User: The target is a MarR family transcriptional regulator: MIKLKRVYLDAEEEDGFRILVDRLWPRGISKEKAHLDLWLKEIAPSNEARKAFDHVPERFASFAKKYQQELSFEEEKTRAVSELTQLMKEHPVITFVYGAKNEHQNHAVVLKEFIEKEVYK
The starting binder is a nanobody, numbered sequentially: QWQLVESGGGLVQAGGSLRLSCTASGFTFRNTVMGWYRQTAGNEREWVAFINTGGSPDYADSVEGRFTISRDNAKNTVYLQMNSLKPEDTAVYYCAARLSFRFPPRGPVYWGQGTPVTVSS

In silico complex, binder last:
């Protein structure tokens, strides 16, 4: 099971294995408060994709396409996806932790959909 | 022994068409996902198109409606039909391939050597 949660919300036991999927450390939060089990920054969108999106809602569909192709063909990201799939065998619940304010239009949503379609079928 | 060989590039006038091919050898082609990228001098490679194992395509916004990706598993070949070509489509075109994440173990991403396309005004 894959869950999504903003890093600024309290960690809960139900979150299971908590993975930060941002490339940069989120501003204003300590490692102690974040309660992360792993920082998998290699799986995050490229700086080019993030800058092109710039949190503009009209650009989200193009961003999602760009990020999905990065997950498919960039060596760094294909390795990170493989590591993630191994962790999913070991942990019944995994939570992707992210910093973005918009809970519906962010890279963690795209990543969850990618994993569910490409890895699980 | 994995190999990808692109062909079909050349010189064409604006408004014209070209069909690129990428033939793969040394693996089970039906289990691969495939993509096309392009690159101009001094710039990073730009994603153009993607096709999954089942033949479902996706496209960059700049080419959607003009380019069509398809695959022929019997010939181990992916195609890029490029219509309504513009001078800005001038680039070296590369195909990329990897095994679907459904098939362990993790495989690398393979790239072809590239086929040049020049669109004259």
């Amino acid at each position: 099971m894959i869950k999504l949660k903003r890093v600024y919300l309290d960690a809960e036991e139900e979150d299971g294995f908590r993975i930060l999927v941002d490339r940069l450390w989120p501003r204003g939060i300590s490692k102690e408060k974040a309660h992360l089990d792993l920082w998998l920054k290699e799986i995050a969108p490229s700086n080019e994709a993030r800058k092109a999106f710039d949190h503009v809602p009209e650009r989200f569909a193009s961003f999602a396409k760009k990020y999905q192709q990065e997950l498919s063909f960039e060596e760094e990201k294909t390795r990170a996806v493989s590591e993630l799939t191994q962790l999913m065998k070991e942990h019944p619940v995994i939570t992707f932790v992210y910093g973005a304010k918009n809970e519906h239009q962010n890279h963690a949503v795209v990543l969850k959909e990618f994993i569910e379609k490409e890895v699980y079928k | 022994q994995w190999q990808l060989v692109e062909s079909g590039g050349g010189l064409v006038q604006a408004g014209g068409s070209l069909r690129l091919s990428c033939t793969a050898s040394g693996f089970t082609f039906r289990n691969t996902v495939m993509g096309w990228y392009r690159q101009t001098a001094g710039n990073e490679r730009e994603w153009v198109a993607f096709i999954n194992t089942g033949g479902s395509p996706d496209y960059a916004d700049s080419v959607e409606g003009r380019f069509t990706i398809s695959r022929d598993n019997a010939k181990n070949t992916v195609y890029l039909q490029m219509n309504s070509l513009k001078p800005e489509d001038t680039a070296v075109y590369y195909c990329a391939a990897r095994l679907s994440f459904r098939f362990p173990p993790r495989g690398p991403v393979y790239w072809g050597q590239g086929t040049p396309v020049t669109v004259s005004s």

Expert: All structures and binding effects here are computed, not measured.

User: What would you expect from F50V+D58R+R102W in the binder?

Expert: F50 rests on target F73, D58 forms a salt bridge with target K65, and R102 touches target K121. Expect much weaker binding, with no reliable pose. Lost aromatic packing and a positive charge facing K65 may both contribute.

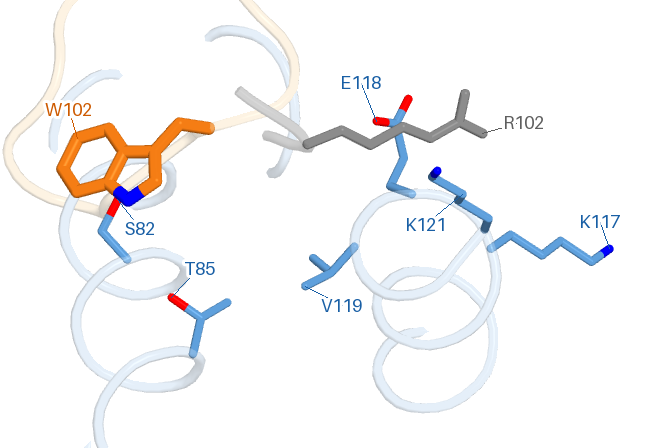
R102W overlaid on the earlier pose near target E118 and K121, with the old side chain gray, the new orange and target residues blue. Dashes in these pictures mark polar contacts in a single prediction; some don't hold up in repeat predictions, and the text doesn't count them.

User: Is V33Y+A96I+F101M tighter or looser than the start?

Expert: V33 and A96 meet target F73, while F101 lies against target T78, V81, F114 and V119. The prediction is far looser, without a dependable pose. Larger residues may crowd F73, and methionine may fit the second patch poorly.

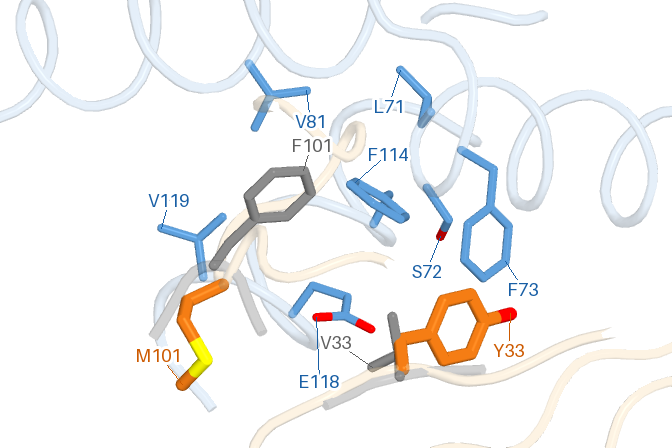
F101M and V33Y overlaid on the earlier pose near target F73, V81 and F114.

User: How does binding shift, if at all, with F101I+R102Q?

Expert: F101 covers that largely nonpolar patch, and R102 touches target K121. Predicted binding drops steeply, leaving the pose uncertain. Branched isoleucine may be a poor replacement for a flat ring, though R102Q could share responsibility.

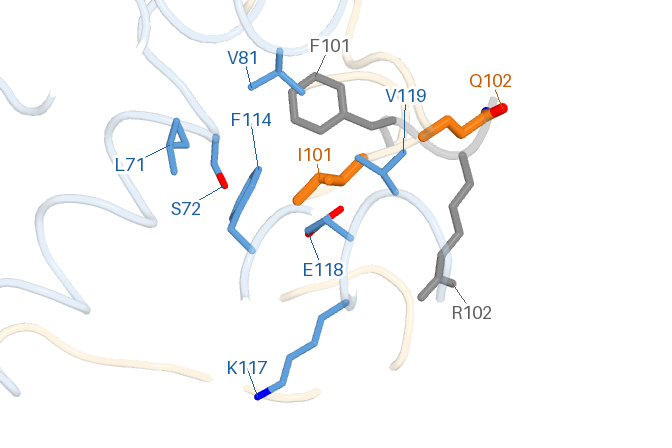
F101I and R102Q overlaid on the earlier pose near target V81, F114 and E118.

User: What would you expect from F50H+R102V?

Expert: F50 contacts target F73, and R102 target K121. Expect weaker binding, with no trustworthy pose. Polar histidine may suit F73 less well, and valine lacks arginine's reach.

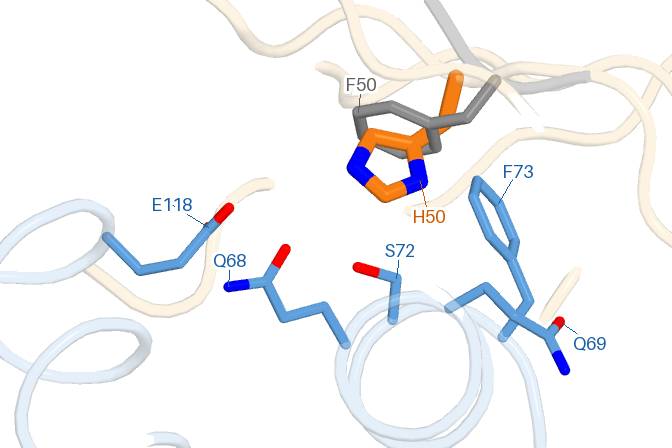
F50H near target Q69 and F73.

User: Is Y59F+S100M+F101Y+R102K tighter or looser?

Expert: Y59's backbone hydrogen-bonds to target K65, S100 grazes target E118, F101 covers the nonpolar patch and R102 meets target K121. It is computed to be far looser, its placement unresolved. Burying tyrosine's hydroxyl is one possible cost.

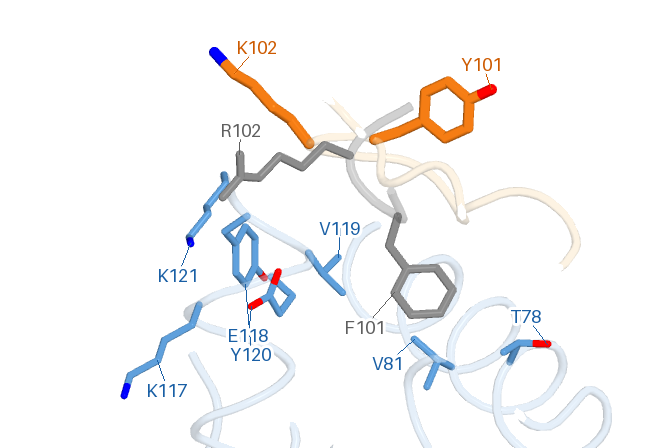
F101Y and R102K near target V81, V119 and K121.

User: How does binding shift with L99I+P104D?

Expert: Neither CDR3 residue touches the target steadily. Predicted binding shifts upward, making this the best design so far. The replacements make no steady contact either, but binder S100 gains a hydrogen bond to target E118's backbone, and binder P105 meets target T85. Hydrogen bonds to target E75 and the S72 backbone disappear. The loop probably settles differently.

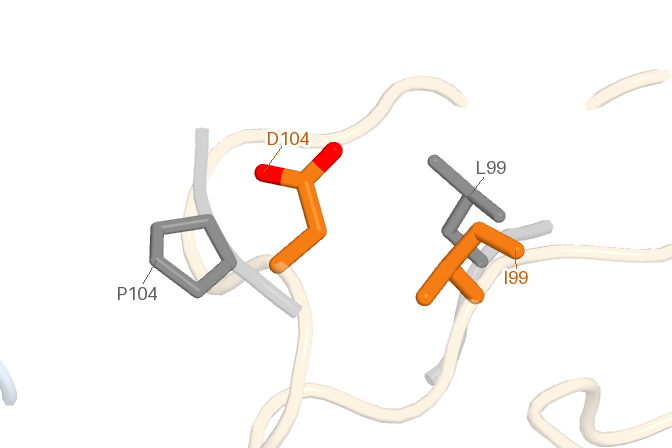
P104D and L99I, with no target residue close enough to draw.

User: Building on that, what would you expect from V33S+F50L+F101Y?

Expert: V33 and F50 flank target F73, and F101 sits against target V81 and its neighbors. Expect much weaker binding, with no credible pose. Both hydrophobic contacts may be disturbed at once.

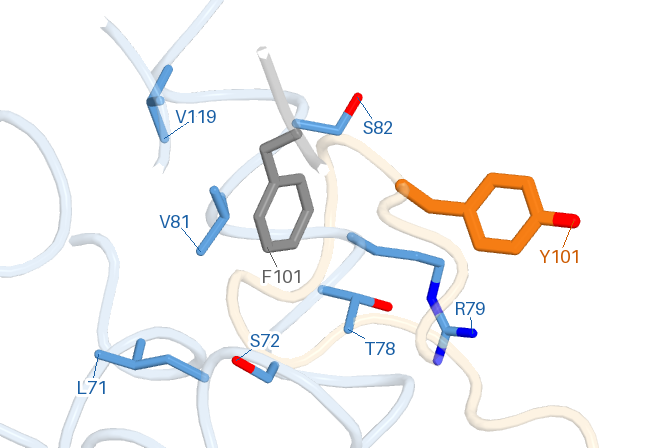
F101Y overlaid on the earlier pose near target T78, V81 and V119.

User: Is T32A+N52T+D58N tighter or looser than the best design so far?

Expert: T32 has no lasting contact, N52 brushes target E118, and D58 leans on target K65. It is predicted tighter and is carried forward. A32 stays free, T52 still brushes E118, and N58 only grazes K65. Binder F50 gains packing on target Q68 and Q69, while binder P105 trades target T85 for a backbone hydrogen bond to target S82. The benefit seems indirect.

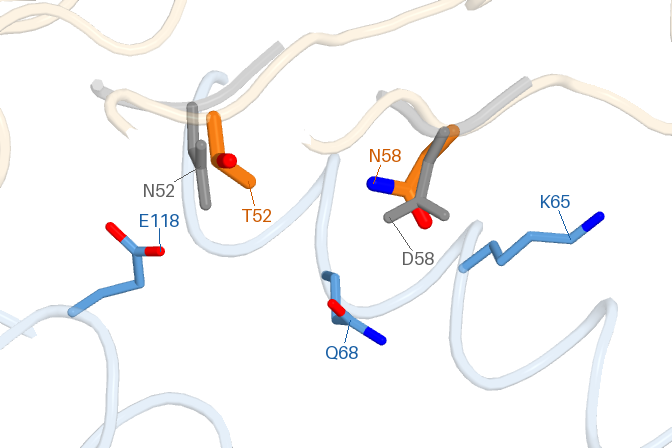
D58N and N52T near target K65, Q68 and E118.

User: How does binding shift with F50T+A97F+R98Q+F101M?

Expert: F50 spans target Q68, Q69 and F73, which A97 skims. R98 hydrogen-bonds to target S72 and touches target T78, and F101 fills the nonpolar patch. Modelled binding falls sharply, and no clear pose emerges. Removing both rings plausibly strips away important packing.

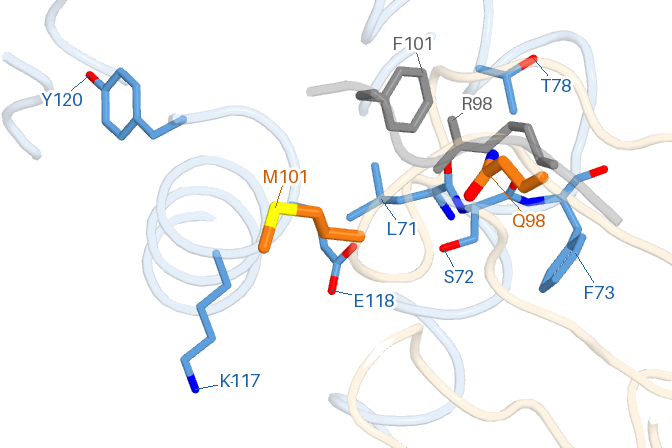
F101M and R98Q overlaid on the earlier pose near target S72, T78 and E118.

User: What would you expect from T52V+V109I?

Expert: T52 grazes target E118, and V109 touches target F73. Expect roughly unchanged binding, so neither substitution is kept. V52 still grazes E118, while I109 also reaches target E74, E75 and T78. Extra contact with these polar residues apparently adds little.

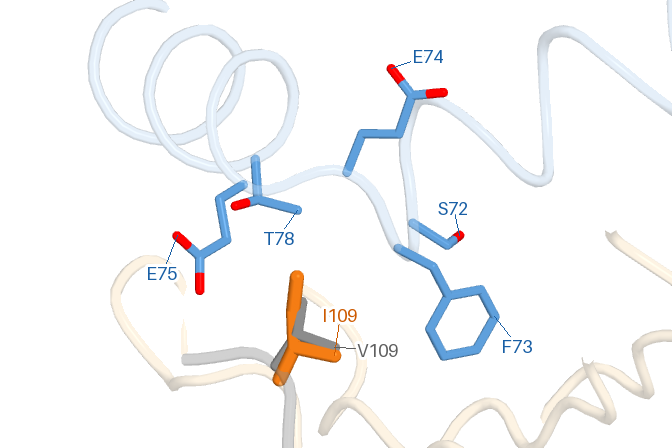
V109I near target F73, E74, E75 and T78.

User: Is Y59Q+V109I tighter or looser?

Expert: Y59's backbone bonds to target K65, and V109 meets target F73. Predicted affinity is about level with the best design so far, which stays. I109 again spreads its contacts, and Q59 retains the bond, presumably because it needs no particular side chain.

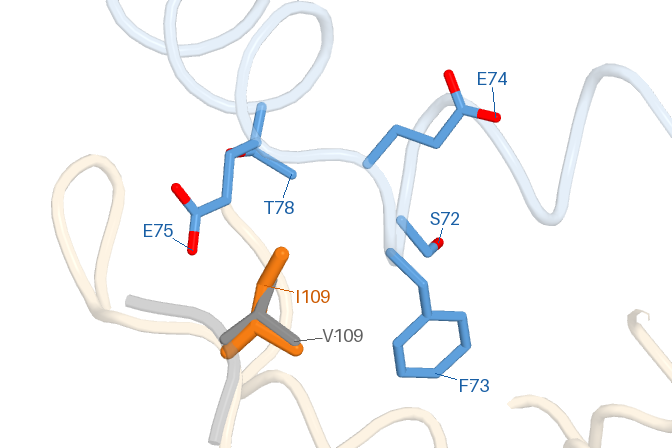
V109I beside target F73, E75 and T78.

User: How does binding shift with R30S+T53I+R106S+P108L?

Expert: R106 lightly touches target S82, and the others have no steady partner. Computed binding shifts upward, and this candidate becomes the best design so far. The replacements remain just as peripheral. However, binder F101 exchanges target V119 for packing and a backbone hydrogen bond with target E118, and binder G107's backbone bonds to target T78. CDR3 may be seated better.

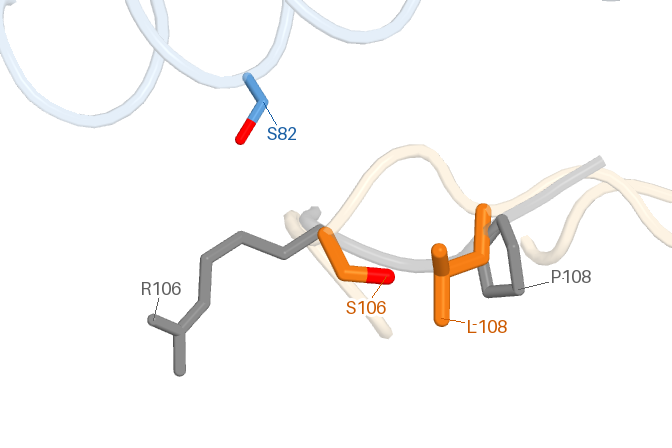
R106S and P108L near target S82.

User: What would you expect from Y59M+R98S+S100R+S106D?

Expert: Y59 bonds to target K65, R98 engages target S72, T78 and E118, S100 hydrogen-bonds to E118, and S106 skims target S82. Expect much weaker binding. M59 and D106 behave as before, but S98, touching target S72 and F73, loses the E118 salt bridge. R100 lies on target T78, V81 and V119, while binder F101 leaves target T78, V81 and F114. Arginine seems to displace the ring from a surface ill suited to charge.

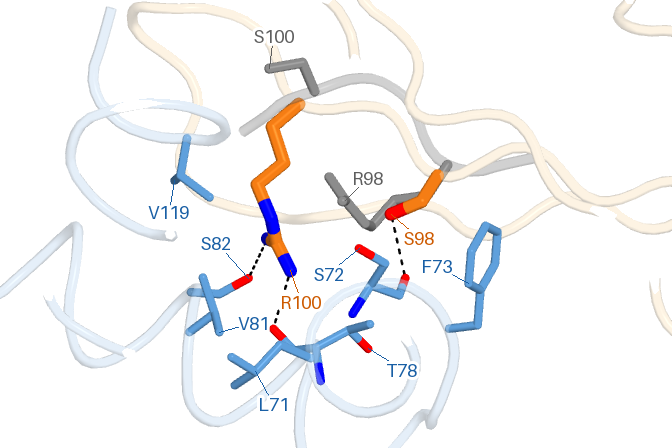
R98S and S100R near target S72, T78, V81 and V119.

User: Is Y59Q+A96F+R98Y tighter or looser?

Expert: Y59 bonds to target K65, A96 abuts target F73, and R98 links target S72 and E118. It is predicted far looser, with no settled pose. Y59Q appeared tolerated earlier, so crowding at F73 or the lost salt bridge is the likelier cause.

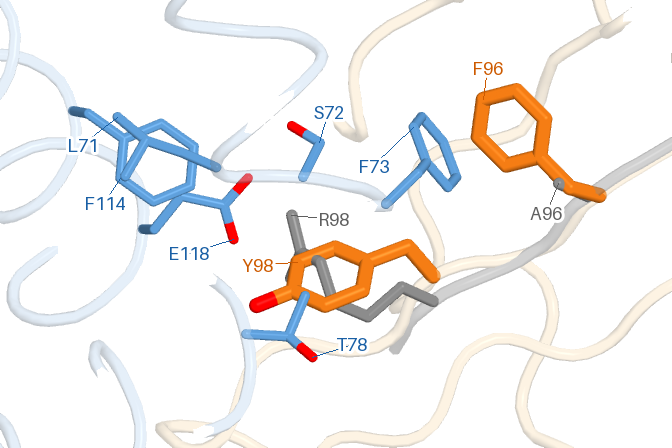
R98Y and A96F overlaid on the earlier pose near target S72, F73 and E118.

User: How does binding shift with S30R+S56K+D104S?

Expert: None of these residues contacts the target consistently. Predicted binding shifts downward. K56 lands near target K117, binder S100 loses its bond to target E118's backbone, and binder F101 loses packing on target F114 and E118. Repulsion between the lysines may contribute, as may an altered CDR3.

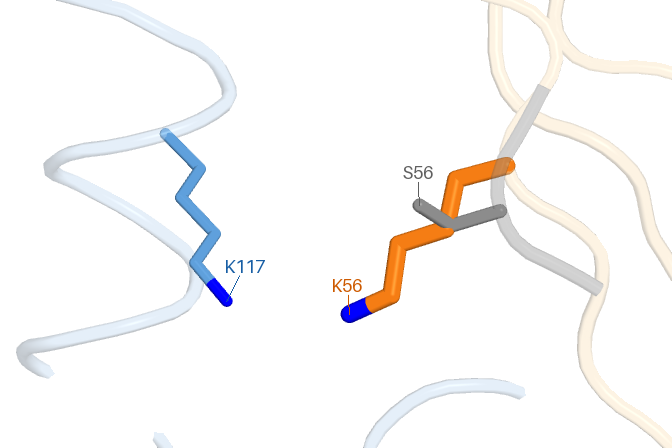
S56K near target K117.

User: What would you expect from A96F+F101H+R102W+G107T?

Expert: A96 meets target F73, F101 occupies the nonpolar patch, R102 holds target E118, V119 and K121, and G107's backbone bonds to target T78. Expect much weaker binding. Without a reliable pose the cause is unclear, though histidine adds polarity and threonine restricts the backbone.

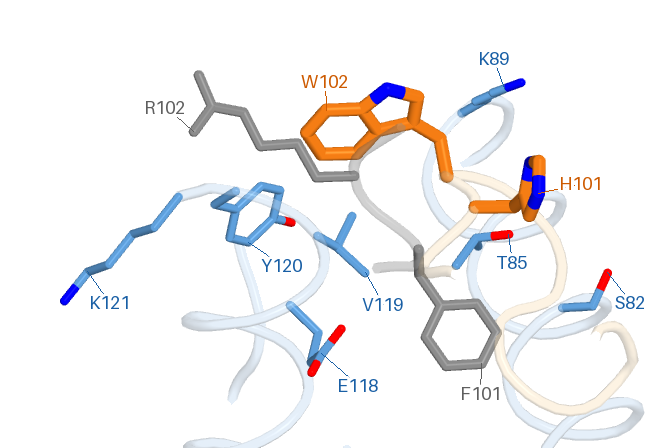
R102W and F101H overlaid on the earlier pose near target E118, V119 and K121.

User: Is G35I+A96F+R98H tighter or looser?

Expert: G35 grazes target F73, A96 presses against it, and R98 holds target S72, T78 and E118. It is modelled as far looser, with no convincing pose. Bulky residues may fill the space F73 needs, and histidine is unlikely to reproduce arginine's salt bridge.

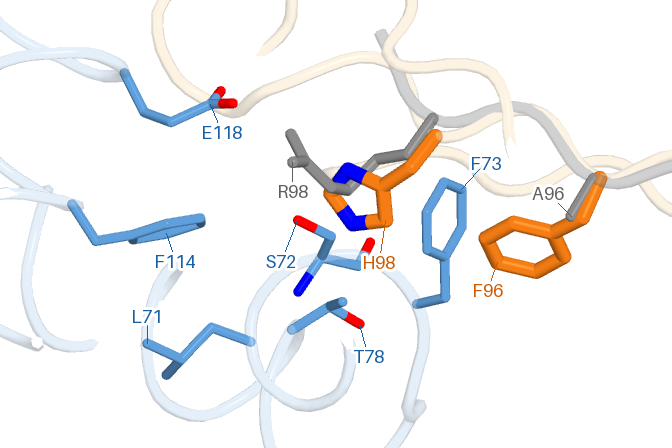
R98H and A96F overlaid on the earlier pose near target S72, F73 and E118.

User: How does binding shift with V33M+F50S+S100H+F101Q?

Expert: V33 and F50 flank target F73, S100 bonds to target E118, and F101 covers target T78, V81, F114 and E118. Predicted binding shifts far downward. M33 touches target S72 and F73, S50 bonds to target Q69, and H100 merely rests on E118. Q101 leaves the patch to bond with target S82 and T85, while binder R102 loses its E118 backbone bond. The new hydrogen bonds apparently cannot repay the lost aromatic packing.

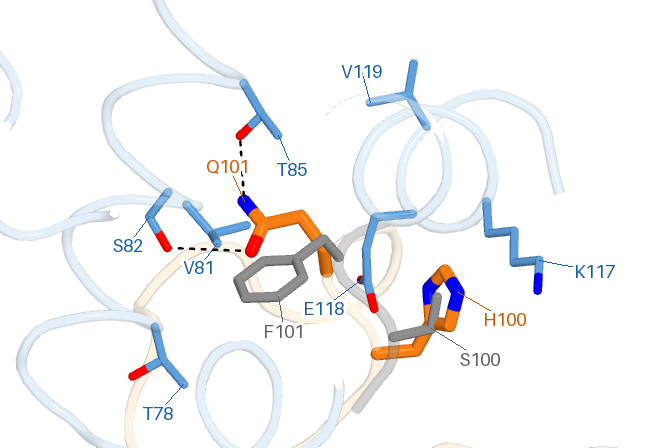
F101Q and S100H near target S82, T85 and E118.

User: Which design is best overall?

Expert: The one combining L99I+P104D, T32A+N52T+D58N and R30S+T53I+R106S+P108L. It has a confidently modelled interface and is predicted to bind far better than the start.

Its sequence is: QWQLVESGGGLVQAGGSLRLSCTASGFTFSNAVMGWYRQTAGNEREWVAFITIGGSPNYADSVEGRFTISRDNAKNTVYLQMNSLKPEDTAVYYCAARISFRFDPSGLVYWGQGTPVTVSS

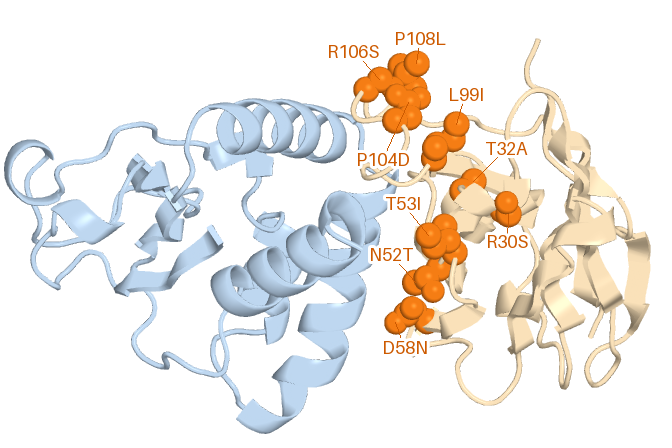
The final complex, with the target pale blue, the binder pale orange and side chains that differ from the start as orange spheres.

User: What does this target want from a binder?

Expert: The predictions favor two hydrophobic anchors. Target F73 nestles among binder V33, Y37, F50, A96 and V109, apparently preferring a nonpolar ring at 50 and a small residue at 96. Binder F101 lays its phenyl ring on target T78, V81 and F114.

Around these, they favor a long, positive R98 reaching target S72 and E118, a small S100 hydrogen-bonding to E118, and R102 along the target's C-terminus. Binder W47 packs against target K65, which pairs with the binder's acidic D61 and E64.

Predicted gains come from peripheral substitutions that preserve the anchors. Candidates that replace F50, R98 or F101, enlarge A96, or put positive charge near target K117 are disfavored, although the substitutions come in groups, so each one's role remains an inference.